# Editing a minibinder against a Desulfobulbaceae response regulator

The target is a response regulator from Desulfobulbaceae, possibly just one domain of it. The site centres on a helix with exposed alanines and leucines, bordered by acidic and basic loops.

Target: MLKILVVDDDAANCLLLRAHLENYGKSEIADNGEEALEAVKHSLDIGEPYDLICLDIMMPMMDGNETLRNIRDMEEDAKNSGISQSPSKIIMTTALGDIKTVFESYDNLCDAYLQKPIKKAALLKALVELKLIHNANKPQTK

Starting binder, 79 residues: SHAERAKAEKFVSRTEGQADELVDLGRESGDPEARIRELVDIKRNYFLDKNPQFSEELRDEVRRKFKALEDRLLEMLKQ

All structures and binding effects here are computed, and none is measured. Every edit is to the binder, whose first two helices face the site. Each variant is compared with the parent, the best design so far.

## Arg14Asn and Gln18Leu

When you put asparagine in place of Arg14 and leucine in place of Gln18, predicted affinity falls sharply. Arg14 forms a salt bridge with target Asp10, while Gln18 hydrogen-bonds to target Asn13 and the backbone of Ala12. Leucine cannot make those bonds, though either edit could explain why no reliable pose emerges.

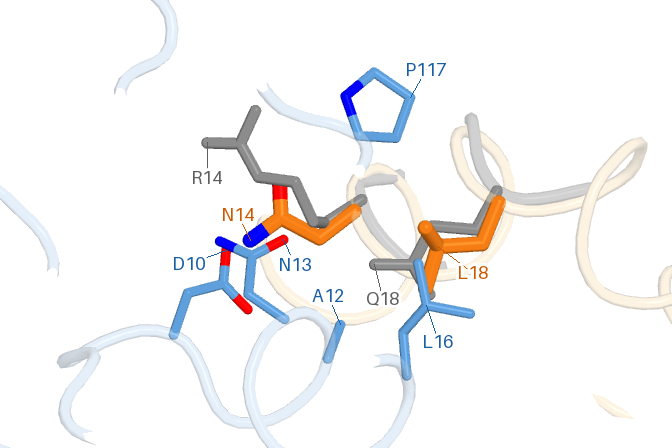
Arg14Asn and Gln18Leu on the parent's pose near target Asp10, Ala12 and Asn13, with old side chains gray, new ones orange and target residues blue. Only one of the repeated predictions is pictured each time, with dashes for its possible hydrogen bonds; some don't hold up in repeat predictions, and the text doesn't count them.

## Tyr46Val

The variant with valine in place of Tyr46 will presumably bind far more weakly. The tyrosine, on helix 2, lies against target Ala11 and Leu15. Valine is probably too short to cover them, and the binder's placement becomes uncertain.

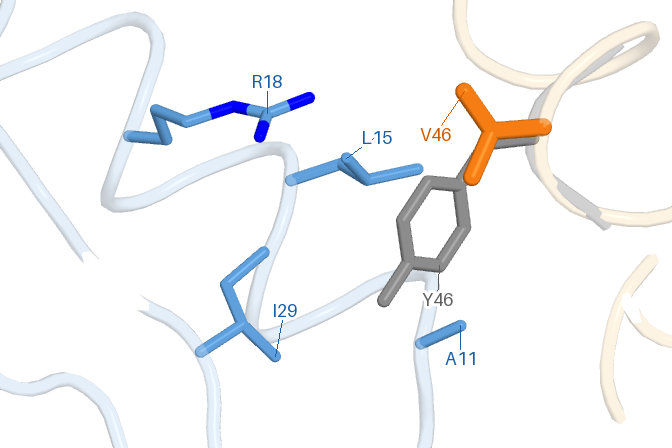
Tyr46Val on the parent's pose, near target Ala11 and Leu15.

## Lys7Ala and Arg14Asn

With alanine in place of Lys7 and asparagine in place of Arg14, the binder is expected to outbind the parent by a wide margin. Position 7 has no lasting target contact either way. Asn14 trades the salt bridge to target Asp10 for a hydrogen bond, a job that suits its short amide. The credit cannot be divided, but the result casts suspicion on Leu18 in the first variant. Both edits carry forward.

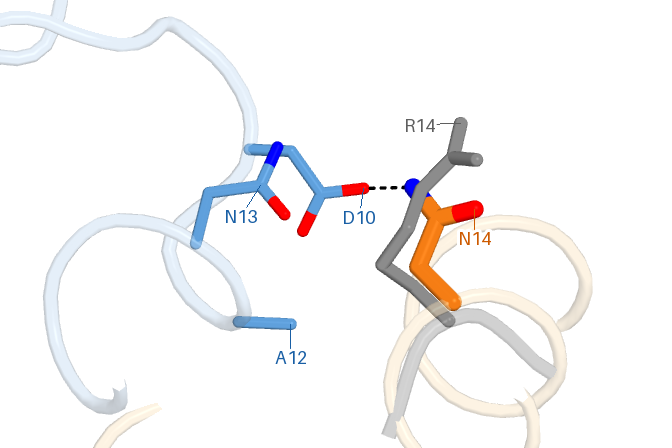
Arg14Asn beside target Asp10, Ala12 and Asn13.

## Glu21Lys and Lys50Glu

If lysine is introduced in place of Glu21 and glutamate in place of Lys50, modelled binding weakens greatly. In the parent, Glu21 pairs with target Lys119 and Lys50 with target Asp31. Both reversals would bring like charges together, which may explain the loss of a dependable pose.

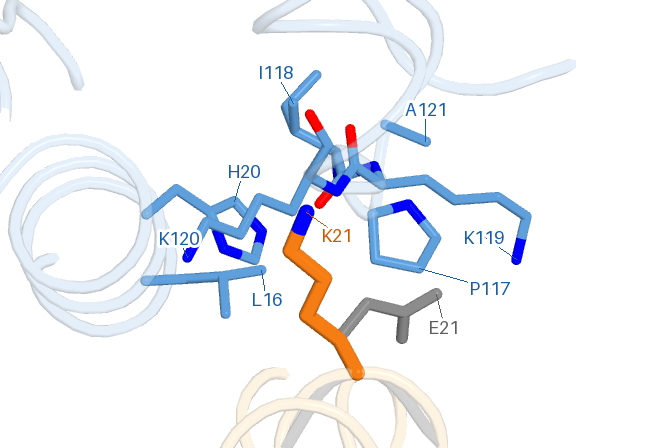
Glu21Lys on the parent's pose, near target Pro117 and Lys119.

## Glu16Gln and Val62Ile

If the binder takes on glutamine in place of Glu16 and isoleucine in place of Val62, its predicted engagement is enhanced. Neither position, on helices 1 and 3, steadily touches the target before or after. Binder Leu25 picks up contact with target Ala19, but the contacts offer no direct explanation. This variant becomes the parent.

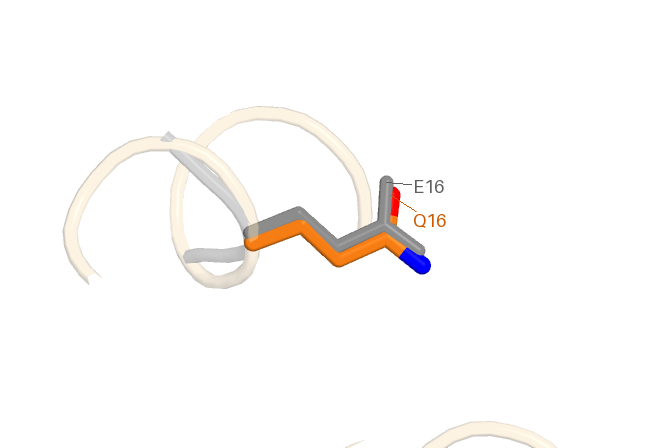
Glu16Gln, with no target residue close enough to draw.

## Arg35Ile

Put isoleucine in place of Arg35 and computed affinity drops steeply. This helix 2 arginine forms a salt bridge with target Glu22. Isoleucine has neither the charge nor the reach, and no convincing complex forms, suggesting that the pair helps anchor the binder.

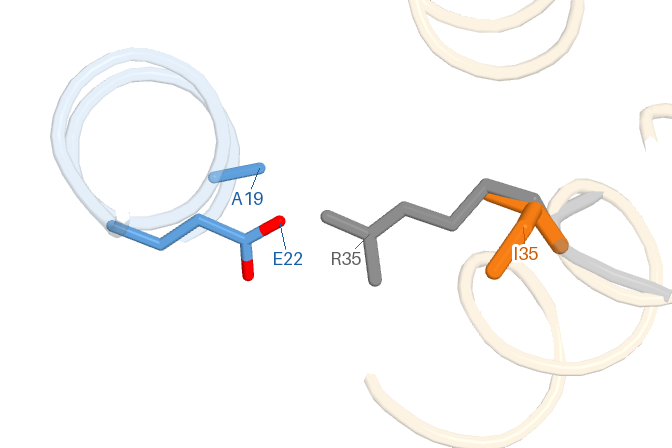
Arg35Ile on the parent's pose, near target Ala19 and Glu22.

## Gln18Leu and Lys50Asp

The variant with leucine in place of Gln18 and aspartate in place of Lys50 should bind much more weakly, by prediction. Its pose is unresolved. Leucine again forfeits the hydrogen bonds to target Ala12 and Asn13, while aspartate would face target Asp31 with the same charge. Either could be responsible.

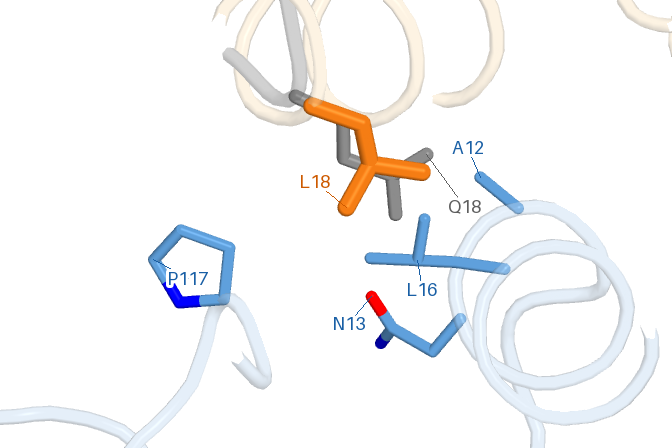
Gln18Leu on the parent's pose, near target Ala12 and Asn13.

## Ile42Ala and Tyr46Arg

With alanine in place of Ile42 and arginine in place of Tyr46, the binder is predicted to underperform badly. Ile42 only grazes target Leu15 and Arg18. Swapping the tyrosine ring for a charge over target Ala11 and Leu15 seems the likelier reason that the model cannot settle on a pose.

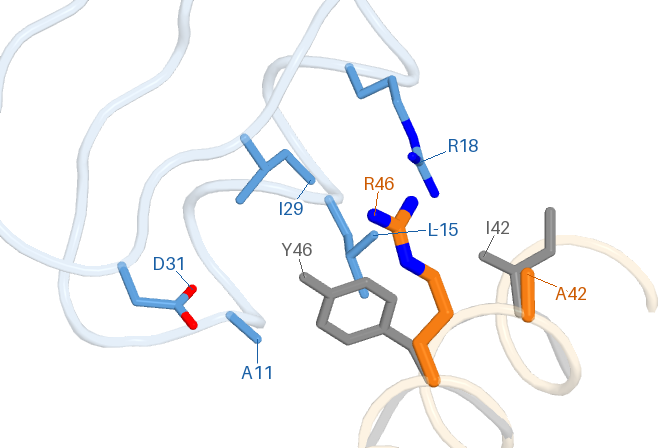
Ile42Ala and Tyr46Arg on the parent's pose, near target Ala11, Leu15 and Arg18.

## Asn14Lys and Glu21Asp

Introduce lysine in place of Asn14 and aspartate in place of Glu21, and binding is expected to weaken drastically. Asn14's amide bond to target Asp10 goes, although lysine could in principle pair there. Aspartate keeps its charge but may be too short to lie along target Leu16 and Pro117 and reach Lys119. With no trustworthy pose, the cause stays open.

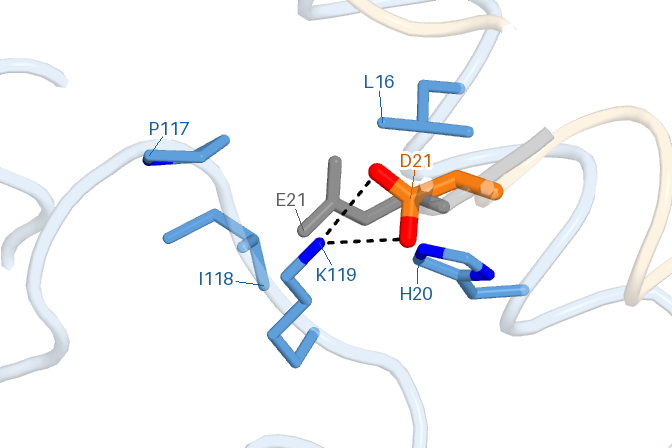
Glu21Asp beside target Leu16, Pro117 and Lys119.

## Glu21Lys and Glu28Ile

If the binder takes on lysine in place of Glu21 and isoleucine in place of Glu28, its modelled engagement is severely impaired. These helix 1 glutamates pair with target Lys119 and Lys120. Removing both acids and adding a positive charge plausibly accounts for the uncertain placement.

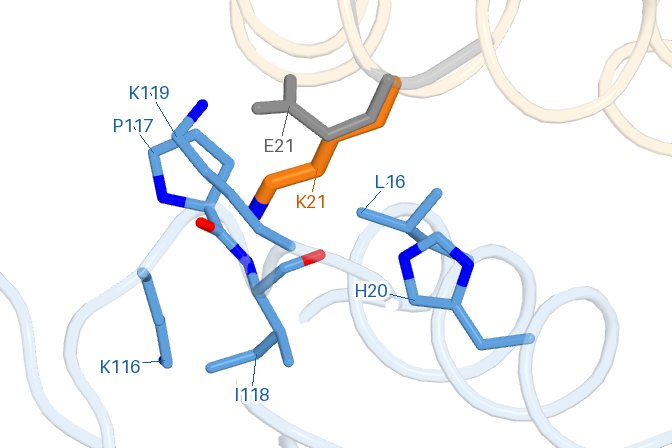
Glu21Lys on the parent's pose, near target Pro117 and Lys119.

## Asn14Asp and Lys43Leu

When you put aspartate in place of Asn14 and leucine in place of Lys43, predicted affinity plunges and no clear pose remains. Asp14 could repel target Asp10. Lys43 rests on target Leu15 and donates a hydrogen bond to the target's Ala12 backbone, which leucine cannot do. The two effects are not separable here.

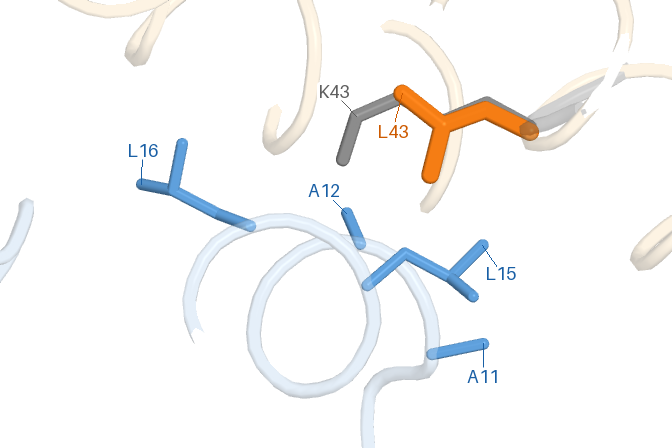
Lys43Leu on the parent's pose, near target Ala12 and Leu15.

## Leu25Arg and Glu28Gln

The variant with arginine in place of Leu25 and glutamine in place of Glu28 will presumably bind much less well. Leu25 covers target Ala19 and His20, a patch that may not welcome a long, charged side chain. Glutamine also removes the charge pairing with target Lys120. The modelled arrangement is unreliable.

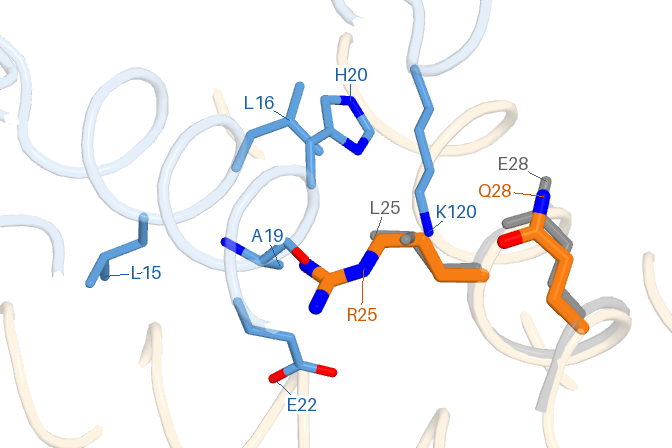
Leu25Arg and Glu28Gln on the parent's pose, near target Ala19, His20 and Lys120.

## Leu39Met and Tyr46Ile

With methionine in place of Leu39 and isoleucine in place of Tyr46, the binder is expected to fall far behind the parent, with no definite pose. Leu39 merely brushes target Ala19. Given the valine result, the likelier cause is losing the broad ring over target Ala11 and Leu15.

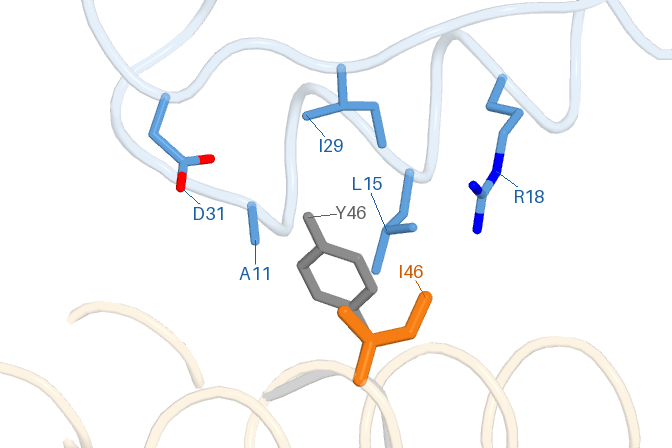
Tyr46Ile on the parent's pose, near target Ala11 and Leu15.

## Lys43Ile and Lys50Glu

If isoleucine goes in place of Lys43 and glutamate in place of Lys50, computed binding weakens substantially. The first edit gives up the bond to the target's Ala12 backbone, and the second sets an acid against target Asp31. Both may contribute to the poorly defined complex.

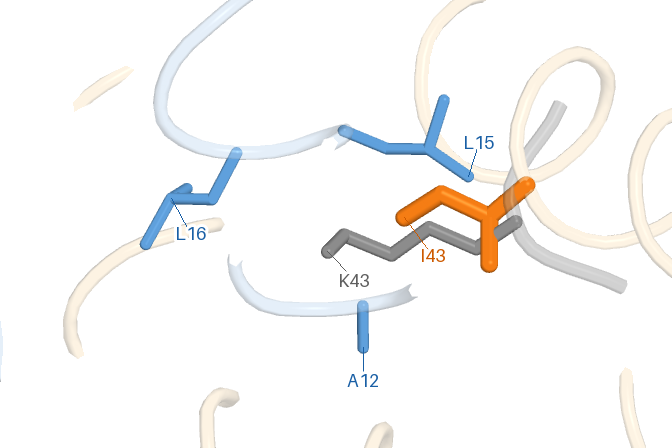
Lys43Ile beside target Ala12, Leu15 and Leu16.

## Glu28Arg

Give the binder arginine in place of Glu28, and its predicted engagement is heavily impaired. The salt bridge to target Lys120 would become a meeting of positive charges. This edit alone leaves no credible pose, suggesting that charge matters even at the edge of the site.

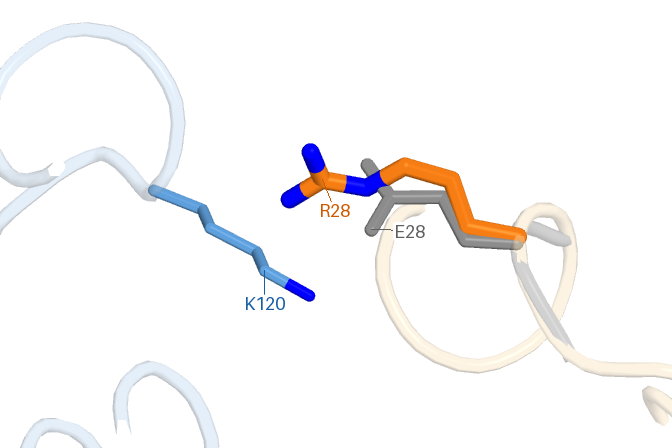
Glu28Arg on the parent's pose, near target Lys120.

## Lys43Phe

When you put phenylalanine in place of Lys43, predicted affinity rises. The lysine's backbone hydrogen bond disappears, but the ring spreads across target Ala12, Leu15 and Leu16. Binder Phe11 also reaches target Leu15, while binder Leu25 leaves target Ala19. Broader nonpolar burial apparently outweighs the lost bond, and Phe43 carries forward.

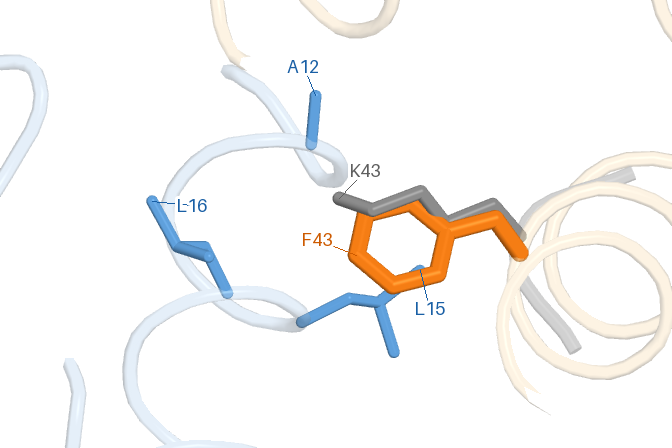
Lys43Phe against target Ala12, Leu15 and Leu16.

## Asn14Arg and Gln18Tyr

The variant with arginine in place of Asn14 and tyrosine in place of Gln18 will presumably bind on par with the parent. Arg14 restores the salt bridge to target Asp10. Tyr18 gives up glutamine's hydrogen bonds, forms one to target Asp10, and lies against target Ala12, Asn13, Leu16 and Pro117. Binder Glu21 packs against target Lys119, but binder Lys10 loses its bridge to target Asp9. Gains and losses seem to cancel, and the parent stays.

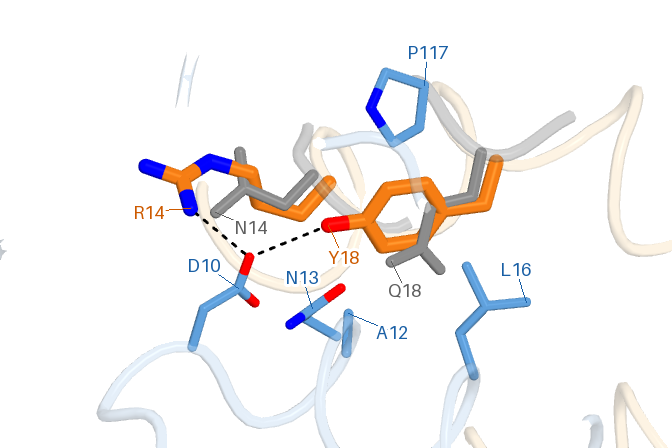
Asn14Arg and Gln18Tyr beside target Asp10, Ala12, Asn13, Leu16 and Pro117.

## Phe43Ile

With isoleucine in place of Phe43, the binder is predicted to trail the parent by a long way. Isoleucine still touches target Ala12 and Leu15 but misses Leu16. Binder Phe11 loses target Leu15, and binder Gln18 loses its hold on target Ala12. New contacts from binder Asn14, Leu25 and Ile42 evidently do not compensate. Being nonpolar seems insufficient here without the ring's size and shape.

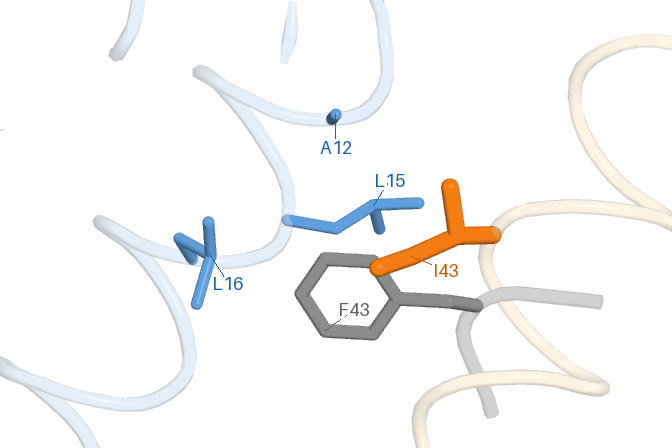
Phe43Ile beside target Ala12, Leu15 and Leu16.

## Phe43Lys and Lys50Phe

If lysine is introduced in place of Phe43 and phenylalanine in place of Lys50, modelled binding weakens dramatically. This undoes the favorable ring over target Ala12, Leu15 and Leu16 and removes the bridge to target Asp31. Earlier parents dock with Lys43, so the edit at 50 probably contributes to the unsettled pose.

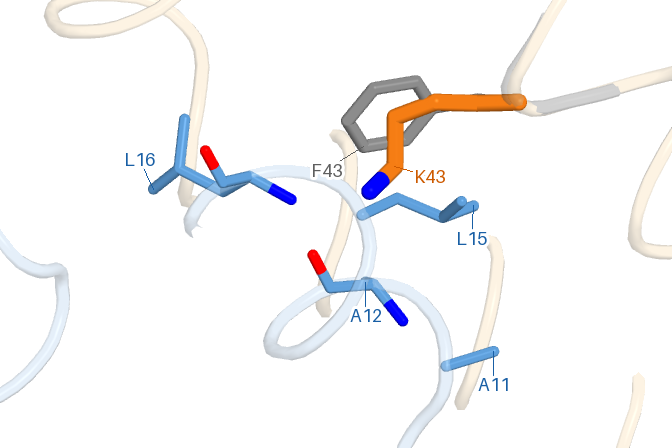
Phe43Lys on the parent's pose, near target Ala12, Leu15 and Leu16.

## What this target wants

The best design is the Lys43Phe variant, which also carries Lys7Ala, Arg14Asn, Glu16Gln and Val62Ile. It is predicted to bind far better than the starting design, with a confidently modelled interface.

Final binder: SHAERAAAEKFVSNTQGQADELVDLGRESGDPEARIRELVDIFRNYFLDKNPQFSEELRDEIRRKFKALEDRLLEMLKQ

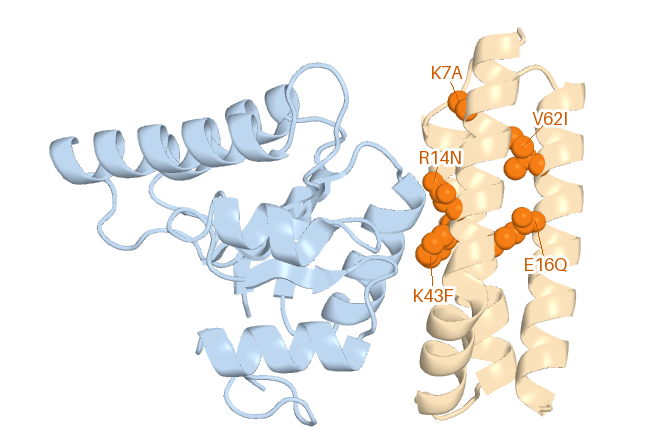
The final complex, with the target pale blue, the binder pale orange and the side chains that differ from the start as orange spheres.

The predictions favor aromatic cover for the target's Ala11, Ala12, Leu15 and Leu16, supplied by binder Phe11, Phe43 and Tyr46, with binder Leu25 resting on target His20. Avoid smaller, branched side chains at 43 and 46.

Near target Asp10 and Asn13, they favor hydrogen-bond donors at binder positions 14 and 18. Asparagine with glutamine serves, and arginine with tyrosine does about as well. Leucine at 18 and lysine or aspartate at 14 look risky, though each appears only alongside another edit.

Around the rim, they favor complementary charges: binder Lys10, Arg35 and Lys50 facing target Asp9, Glu22 and Asp31, and binder Glu21 and Glu28 facing target Lys119 and Lys120. Single edits support this most directly at 28 and 35. Avoid reversing, neutralizing or shortening these side chains.